User: The target is UPF0301 protein Spro_4027, from Enterobacterales.

Target sequence: MNLQHHFLIAMPSLQDPRFKRSVIYVCEHNEDGAMGLVINKPVEQFTVETVLSKLKIMPQARDPAISLDKPVFAGGPLADDRGFILHTPRKGFGSSIQISPDTMITTSKDVLETLGTPEQPDDVLVALGYAGWEKGQLEQEVLENAWLTIEADTDILFHTPIASRWREAANRLGIDICSIANHAGHA

Starting minibinder: MRRLTLEEFLAIADEFWYIDEDGELVVVRLTEEEIEEFLEYYEEHPGGSYPTPHEALKEFIKRKRQ

Modelled complex:
């Protein structure tokens, strides 16, 4: 089982408050475990503009048509102070790994310096922290029906409204997950 | 070429940033020597007082650069 570049969609029965109704983008999945980023839990009152102001970055070529009022996500409970930038491919960034033909993850600040300019990647998601699974853990959770899985797509990842991502990811499997949640939760 | 998990690789990337306890953004850049020293340290103390390679690395840097 290799779920790299897949979404994990929390089943309504998953009651862990850290992951209830979450959508996770899996960045890596191998024999040693897995790593992913929650993509539908924004950090309250914390935007890309907030991050750039803390670096005191003033881009010389700022494009006013590019909004910096975009959320930063709580990517998971581990290393929740550490920044990760998930983005569409673009050459020249330092500490970067390609996850799929359409996605890269970067930790170096050089990608931050491009935000708000024409040189930024076409699509960007900024997260603090990540979710981690030990050896065999993710596979067991999938077998126990904690997660639906589907190959990721960049529309849900970067463009779909945050509040709709959980439902829309399940819709790609033909599943009305809101209907399941209503029946499971109804007393 | 040393094989690392993605978590280890991202923790010891040659440049990364985090938000410190004062709310300031800190940028860290590691030399190849610092990376190798940390990997030796971490192999001797895996999962000690730190839940992630990132937390272990922050403490290693703090002590080495004081």
């Amino acid at each position: 089982m290799n779920l790299q570049h897949h979404f994990l969609i929390a089943m309504p029965s998953l009651q862990d408050p850290r992951f209830k109704r979450s959508v996770i983008y899996v960045c890596e999945h191998n024999e040693d475990g897995a790593m992913g980023l929650v993509i539908n839990k924004p950090v309250e009152q914390f935007t890309v503009e907030t991050v750039l102001s803390k670096l005191k970055i003033m881009p010389q070529a700022r494009d006013p048509a590019i909004s910096l009022d975009k959320p930063v996500f709580a990517g998971g409970p581990l290393a929740d102070d550490r920044g990760f930038i998930l983005h569409t491919p673009r050459k020249g960034f330092g500490s970067s790994i390609q996850i799929s033909p359409d996605t890269m993850i970067t930790t170096s600040k050089d990608v931050l310096e491009t935000l708000g300019t024409p040189e930024q990647p076409d699509d960007v998601l900024v997260a603090l922290g990540y979710a981690g699974w030990e050896k065999g853990q993710l596979e067991q959770e999938v077998l126990e029906n904690a997660w639906l899985t589907i190959e990721a797509d960049t529309d849900i990842l970067f463009h779909t409204p945050i509040a709709s991502r959980w439902r829309e990811a399940a819709n790609r499997l033909g599943i009305d997950i809101c209907s399941i949640a209503n029946h499971a939760g109804h007393a | 070429m040393r094989r690392l998990t993605l978590e280890e690789f991202l923790a010891i990337a040659d440049e990364f940033w985090y938000i410190d306890e004062d709310g300031e953004l800190v940028v860290v850049r590691l030399t190849e020597e610092e990376i190798e020293e940390f990997l030796e340290y971490y192999e001797e103390h895996p999962g000690g007082s730190y839940p992630t390679p990132h937390e272990a690395l922050k403490e290693f840097i703090k002590r080495k650069r004081q």

Advisor: Every structure and binding outcome here is a computed estimate that only experiments could confirm.

User: What does the first step, L25F with R29Q, do to the binder?

Advisor: The modelled interface improves. On the binder's second strand, Leu25 rests against target Lys54 and Leu55; Phe25 keeps these and also reaches Phe46 and Val51. Position 29 makes no lasting contact either way. The ring plausibly covers this hydrophobic patch more fully, though neither edit is isolated. Both enter the parent sequence, the running best.

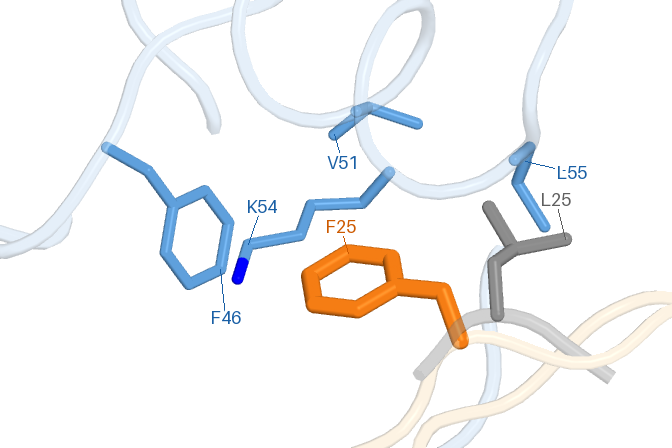
L25F beside target Phe46, Val51, Lys54 and Leu55, with the old side chain gray, the new one orange and target residues blue. In every panel, a dashed line is a polar contact in that particular model; only those that persist from model to model count as bonds in the text.

User: What about A13V and V27I?

Advisor: This design is more likely to bind, by the model. In a binder loop, Val13 settles against target Ser95, which alanine only grazes. On the second strand, Ile27 retains valine's contact with target Lys109 and adds Leu55. Either small gain in nonpolar surface could be responsible, and both carry forward.

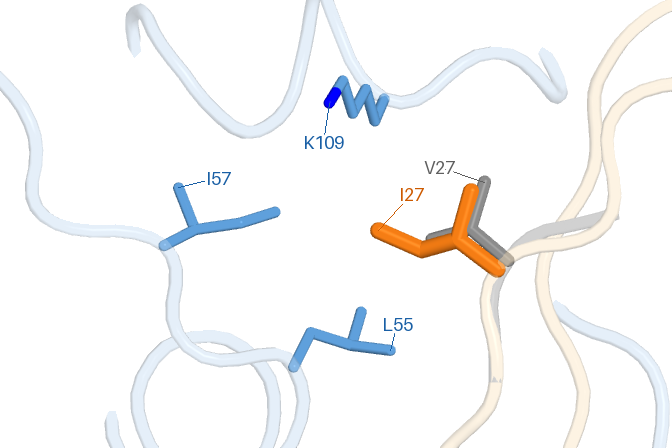
V27I with target Leu55, Ile57 and Lys109.

User: And I27W with H54Q?

Advisor: The pair is predicted to be very harmful, so the parent sequence stays. Trp27 reaches beyond target Leu55 and Lys109 to Ile57, Ser108 and Leu112. In the binder's third helix, Gln54 trades histidine's hydrogen bonds to target Asp81 and Arg82 for one to Tyr130. That trade or crowding by tryptophan may outweigh the wider contact.

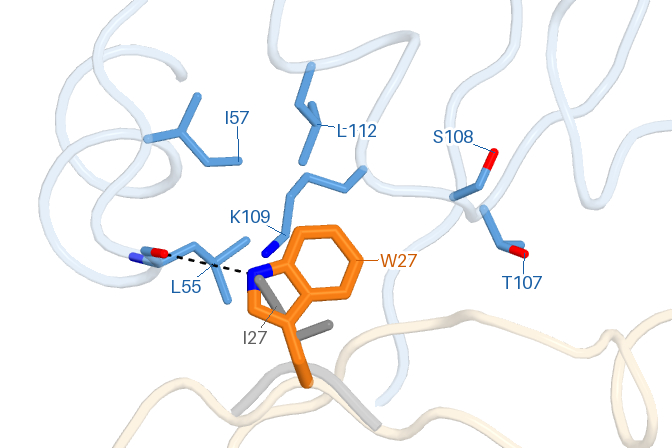
I27W among target Leu55, Ile57, Ser108, Lys109 and Leu112.

User: How do F16D and L57A fare?

Advisor: They score below the parent sequence and are dropped. Phe16, on the binder's first strand, lies against target Arg82, and Asp16 forms a salt bridge there instead. Ala57, in the third helix, loses leucine's faint contact with that arginine. An exposed charge pair may be worth less than a ring against arginine, but shortening Leu57 could also contribute.

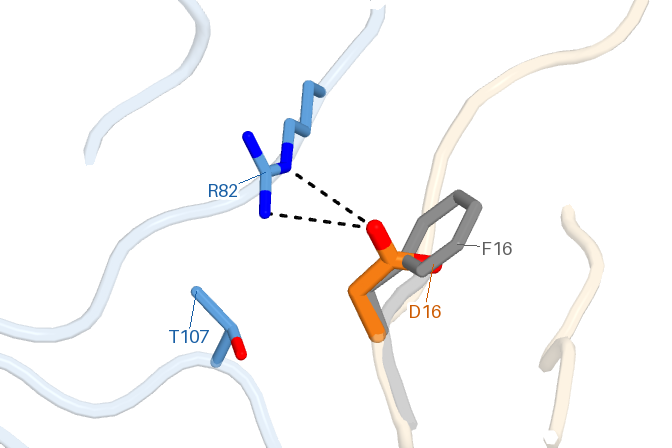
F16D near target Arg82 and Thr107.

User: What happens with A11Q and E15V?

Advisor: The modelled interface deteriorates sharply, and neither is kept. Gln11, in the binder's first helix, preserves a backbone hydrogen bond to target Arg82 and adds a bond to Tyr130. On the first strand, Val15 touches only target Ser108, giving up glutamate's hydrogen bonds with Ser95, Thr107 and the Lys109 backbone. Losing that polar network is the likelier cause.

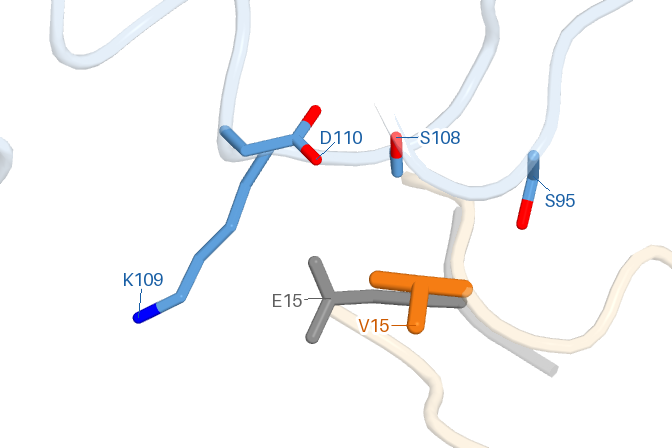
E15V with target Ser95, Ser108, Lys109 and Asp110.

User: What does I27P do alone?

Advisor: It makes the binder far less likely to bind, by the model, and is discarded. Pro27 still meets target Lys109 but loses Leu55, and binder Leu6 loses contact with target Cys27 and Ile97. Proline lacks a backbone amide hydrogen and fits strands poorly, so it probably distorts the binder.

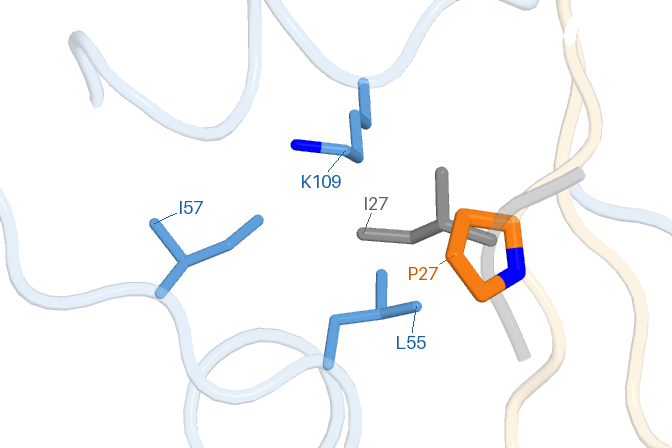
I27P beside target Leu55, Ile57 and Lys109.

User: Next, E15Q with W17S?

Advisor: This step is computed to be highly unfavorable and is set aside. The variant cannot be placed reliably, so its contacts are unknown. In the parent sequence, first-strand Trp17 nestles among target Val51, Leu55, Leu112, Val126 and Leu128 while pairing backbones with Gly83. Serine could hardly fill that pocket, though removing the binder's charge at 15 may matter too.

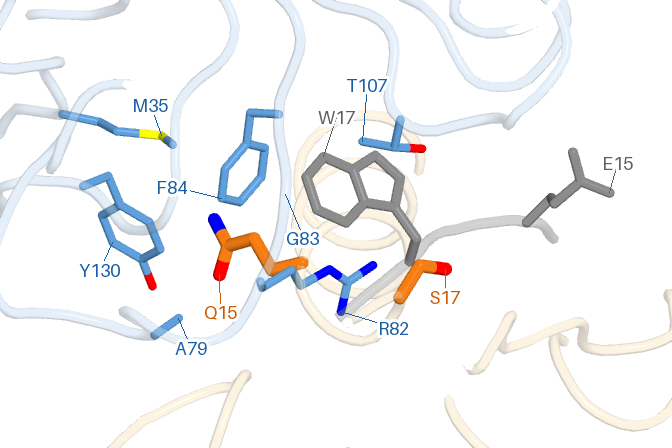
W17S and E15Q laid onto the parent sequence's pose, with target residues including Arg82, Gly83, Phe84 and Thr107.

User: How about L6N and F25Q?

Advisor: They score far below the parent sequence, which is retained. In the binder's first helix, Asn6 gains a hydrogen bond to the target's Cys27 backbone but loses leucine's contacts with Met35 and Ile99. Gln25 keeps target Lys54 and Leu55 but no longer reaches Phe46 or Val51. Both put polar amides at hydrophobic patches, which probably explains the drop.

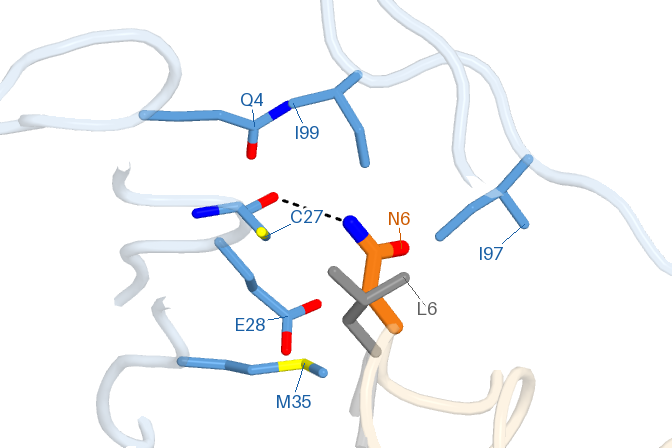
L6N among target Cys27, Glu28, Met35, Ile97 and Ile99.

User: And F25I with L57D?

Advisor: Together they are predicted to do serious harm, and neither carries forward. Ile25 touches target Val51, Lys54 and Leu55 but misses Phe46, while Asp57 forms a salt bridge with target Arg82. The binder shifts, and its Leu6 leaves target Cys27 and Glu28. Losing the ring may hurt, as may putting a charge where leucine could support the binder's fold.

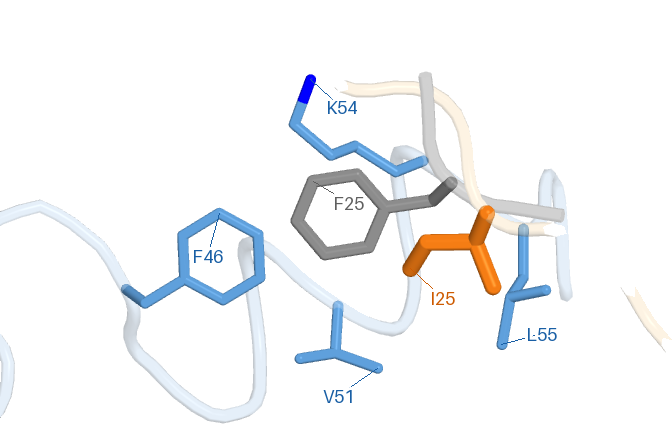
F25I with target Phe46, Val51, Lys54 and Leu55.

User: What comes of F9K?

Advisor: It is predicted to be helpful and joins the parent sequence. In the first helix, Lys9 leans on target Ile97 as phenylalanine does, presumably through its hydrocarbon stem. Binder Leu10 now touches Ile97 too, while binder Glu15 loses its bond to target Ser95. These small changes do not clearly explain the gain.

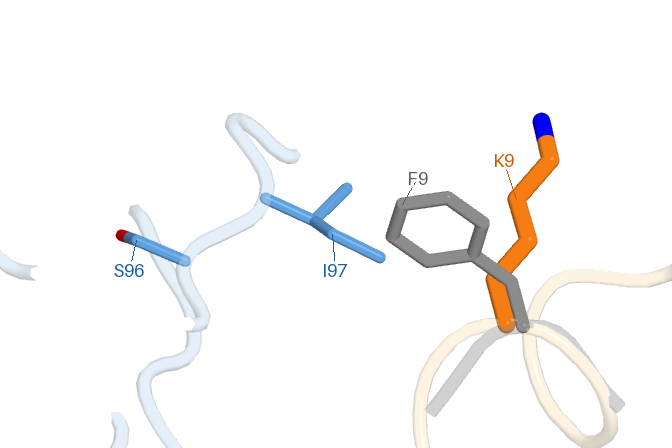
F9K next to target Ser96 and Ile97.

User: What about H54Q by itself?

Advisor: The edit is computed to be unfavorable, so histidine stays. Gln54 still lies against target Ala79 and Arg82, but again swaps hydrogen bonds with Asp81 and Arg82 for one with Tyr130. Histidine seems better matched to this charged loop. The drop is milder than with I27W included, suggesting that tryptophan adds its own penalty, although the parent sequences differ.

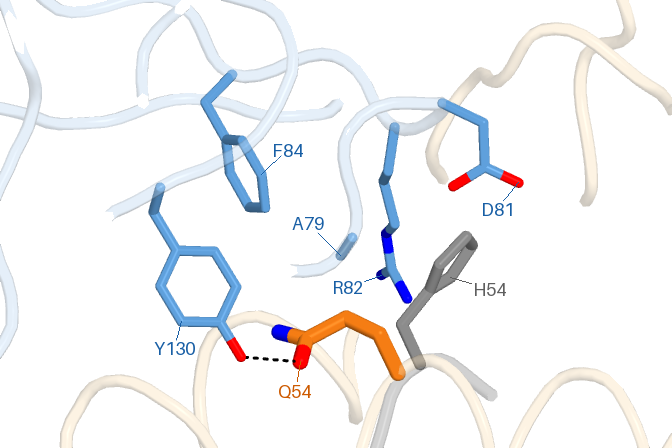
H54Q among target Ala79, Asp81, Arg82 and Tyr130.

User: How do E7A and D14E compare?

Advisor: They score about level with the parent sequence, which remains unchanged. First-helix Ala7 still touches target Tyr130 but lacks glutamate's hydrogen bond to it. In the binder's loop, Glu14 only brushes target Ser95, to which aspartate bonds. Binder Glu15 regains its Ser95 bond, so the losses may be minor or offset.

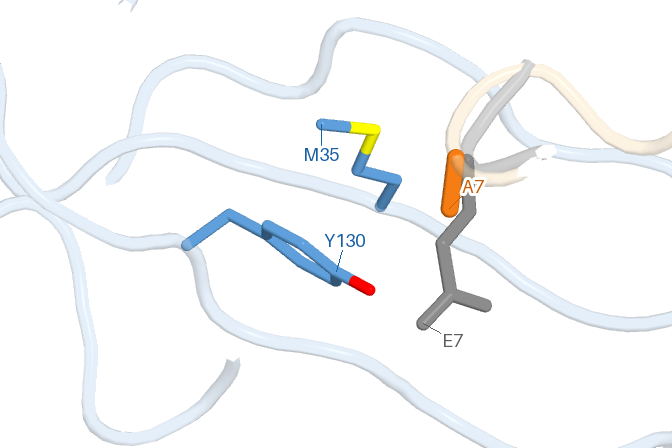
E7A with target Met35 and Tyr130.

User: And E7A with M1G?

Advisor: This pair is predicted to be harmless but no help, and is not adopted. Neither methionine nor glycine at the binder's tip engages the target consistently. Ala7 again keeps contact with target Tyr130 without the hydrogen bond, which therefore looks dispensable.

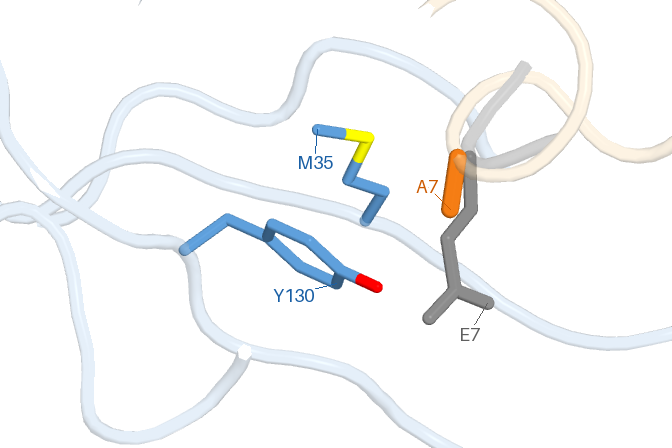
E7A beside target Met35 and Tyr130.

User: What do L10W and W17Q do?

Advisor: The binder becomes much less likely to bind, by the model, and both are rejected. No trustworthy bound arrangement emerges. In the parent sequence, first-helix Leu10 fits among target Met35, Phe84, Ile97 and Ile105, where tryptophan may be too bulky. Glutamine, like serine, would probably leave the hydrophobic pocket around binder Trp17 poorly filled, though neither replacement is tested alone.

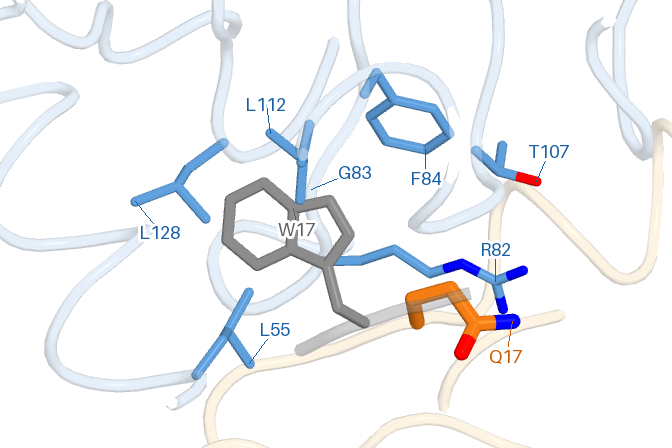
W17Q laid onto the parent sequence's pose, with target residues including Leu55, Gly83, Leu112 and Leu128.

User: What about E15L with K58L?

Advisor: The modelled interface deteriorates, so the parent sequence stands. Leu15 touches target Lys109 but loses glutamate's hydrogen bonds to its backbone and to Thr107. In the third helix, Leu58 gives up lysine's salt bridge with target Asp81. Binder Trp17 also loses its backbone pairing with target Gly83. Both sites appear to prefer polar side chains, but their shares cannot be separated.

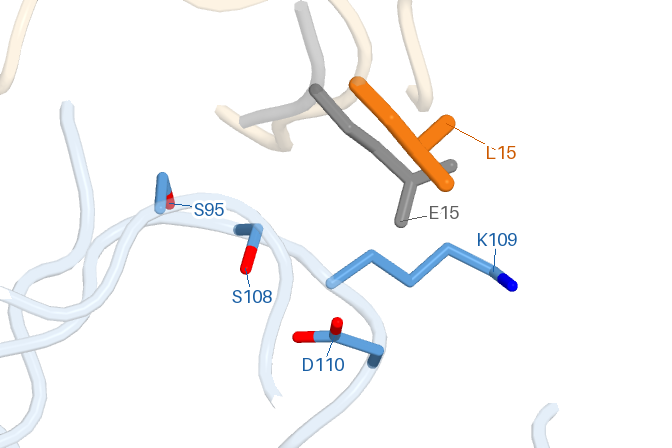
E15L near target Ser95, Ser108, Lys109 and Asp110.

User: Which design is best overall, and what does this target want?

Advisor: The best carries F9K, A13V, L25F, V27I and R29Q, and is far more likely to bind than the starting design, by the model.

Final sequence: MRRLTLEEKLAIVDEFWYIDEDGEFVIVQLTEEEIEEFLEYYEEHPGGSYPTPHEALKEFIKRKRQ

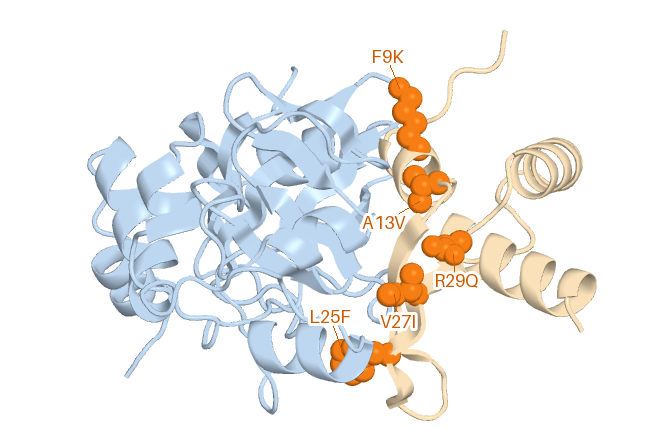
The final complex, with the target pale blue, the binder pale orange and side chains that differ from the start as orange spheres.

The predictions favor a binder strand that pairs with the target's backbone at Asp81 and Gly83, flanked by hydrophobic anchors. Binder Trp17 fills the pocket lined by target Val51, Leu55, Leu112, Val126 and Leu128. An aromatic ring at binder position 25 reaches target Phe46, and a medium branched side chain at 27 meets Leu55. Binder Leu6 and Leu10 cover the patch around target Met35 and Ile97, where lysine is favored over phenylalanine at binder position 9.

Around these anchors, the predictions favor binder Glu15 for hydrogen bonding near target Lys109, Phe16 against Arg82, and His54 and Lys58 facing Asp81. Binder positions 1, 7 and 14 look tolerant of the edits tried. The predictions argue most directly against proline at 27 and glutamine at 54. Paired edits also caution against polar residues at the hydrophobic anchors, tryptophan at 10 or 27, nonpolar residues at 15, and giving up packing for a new salt bridge.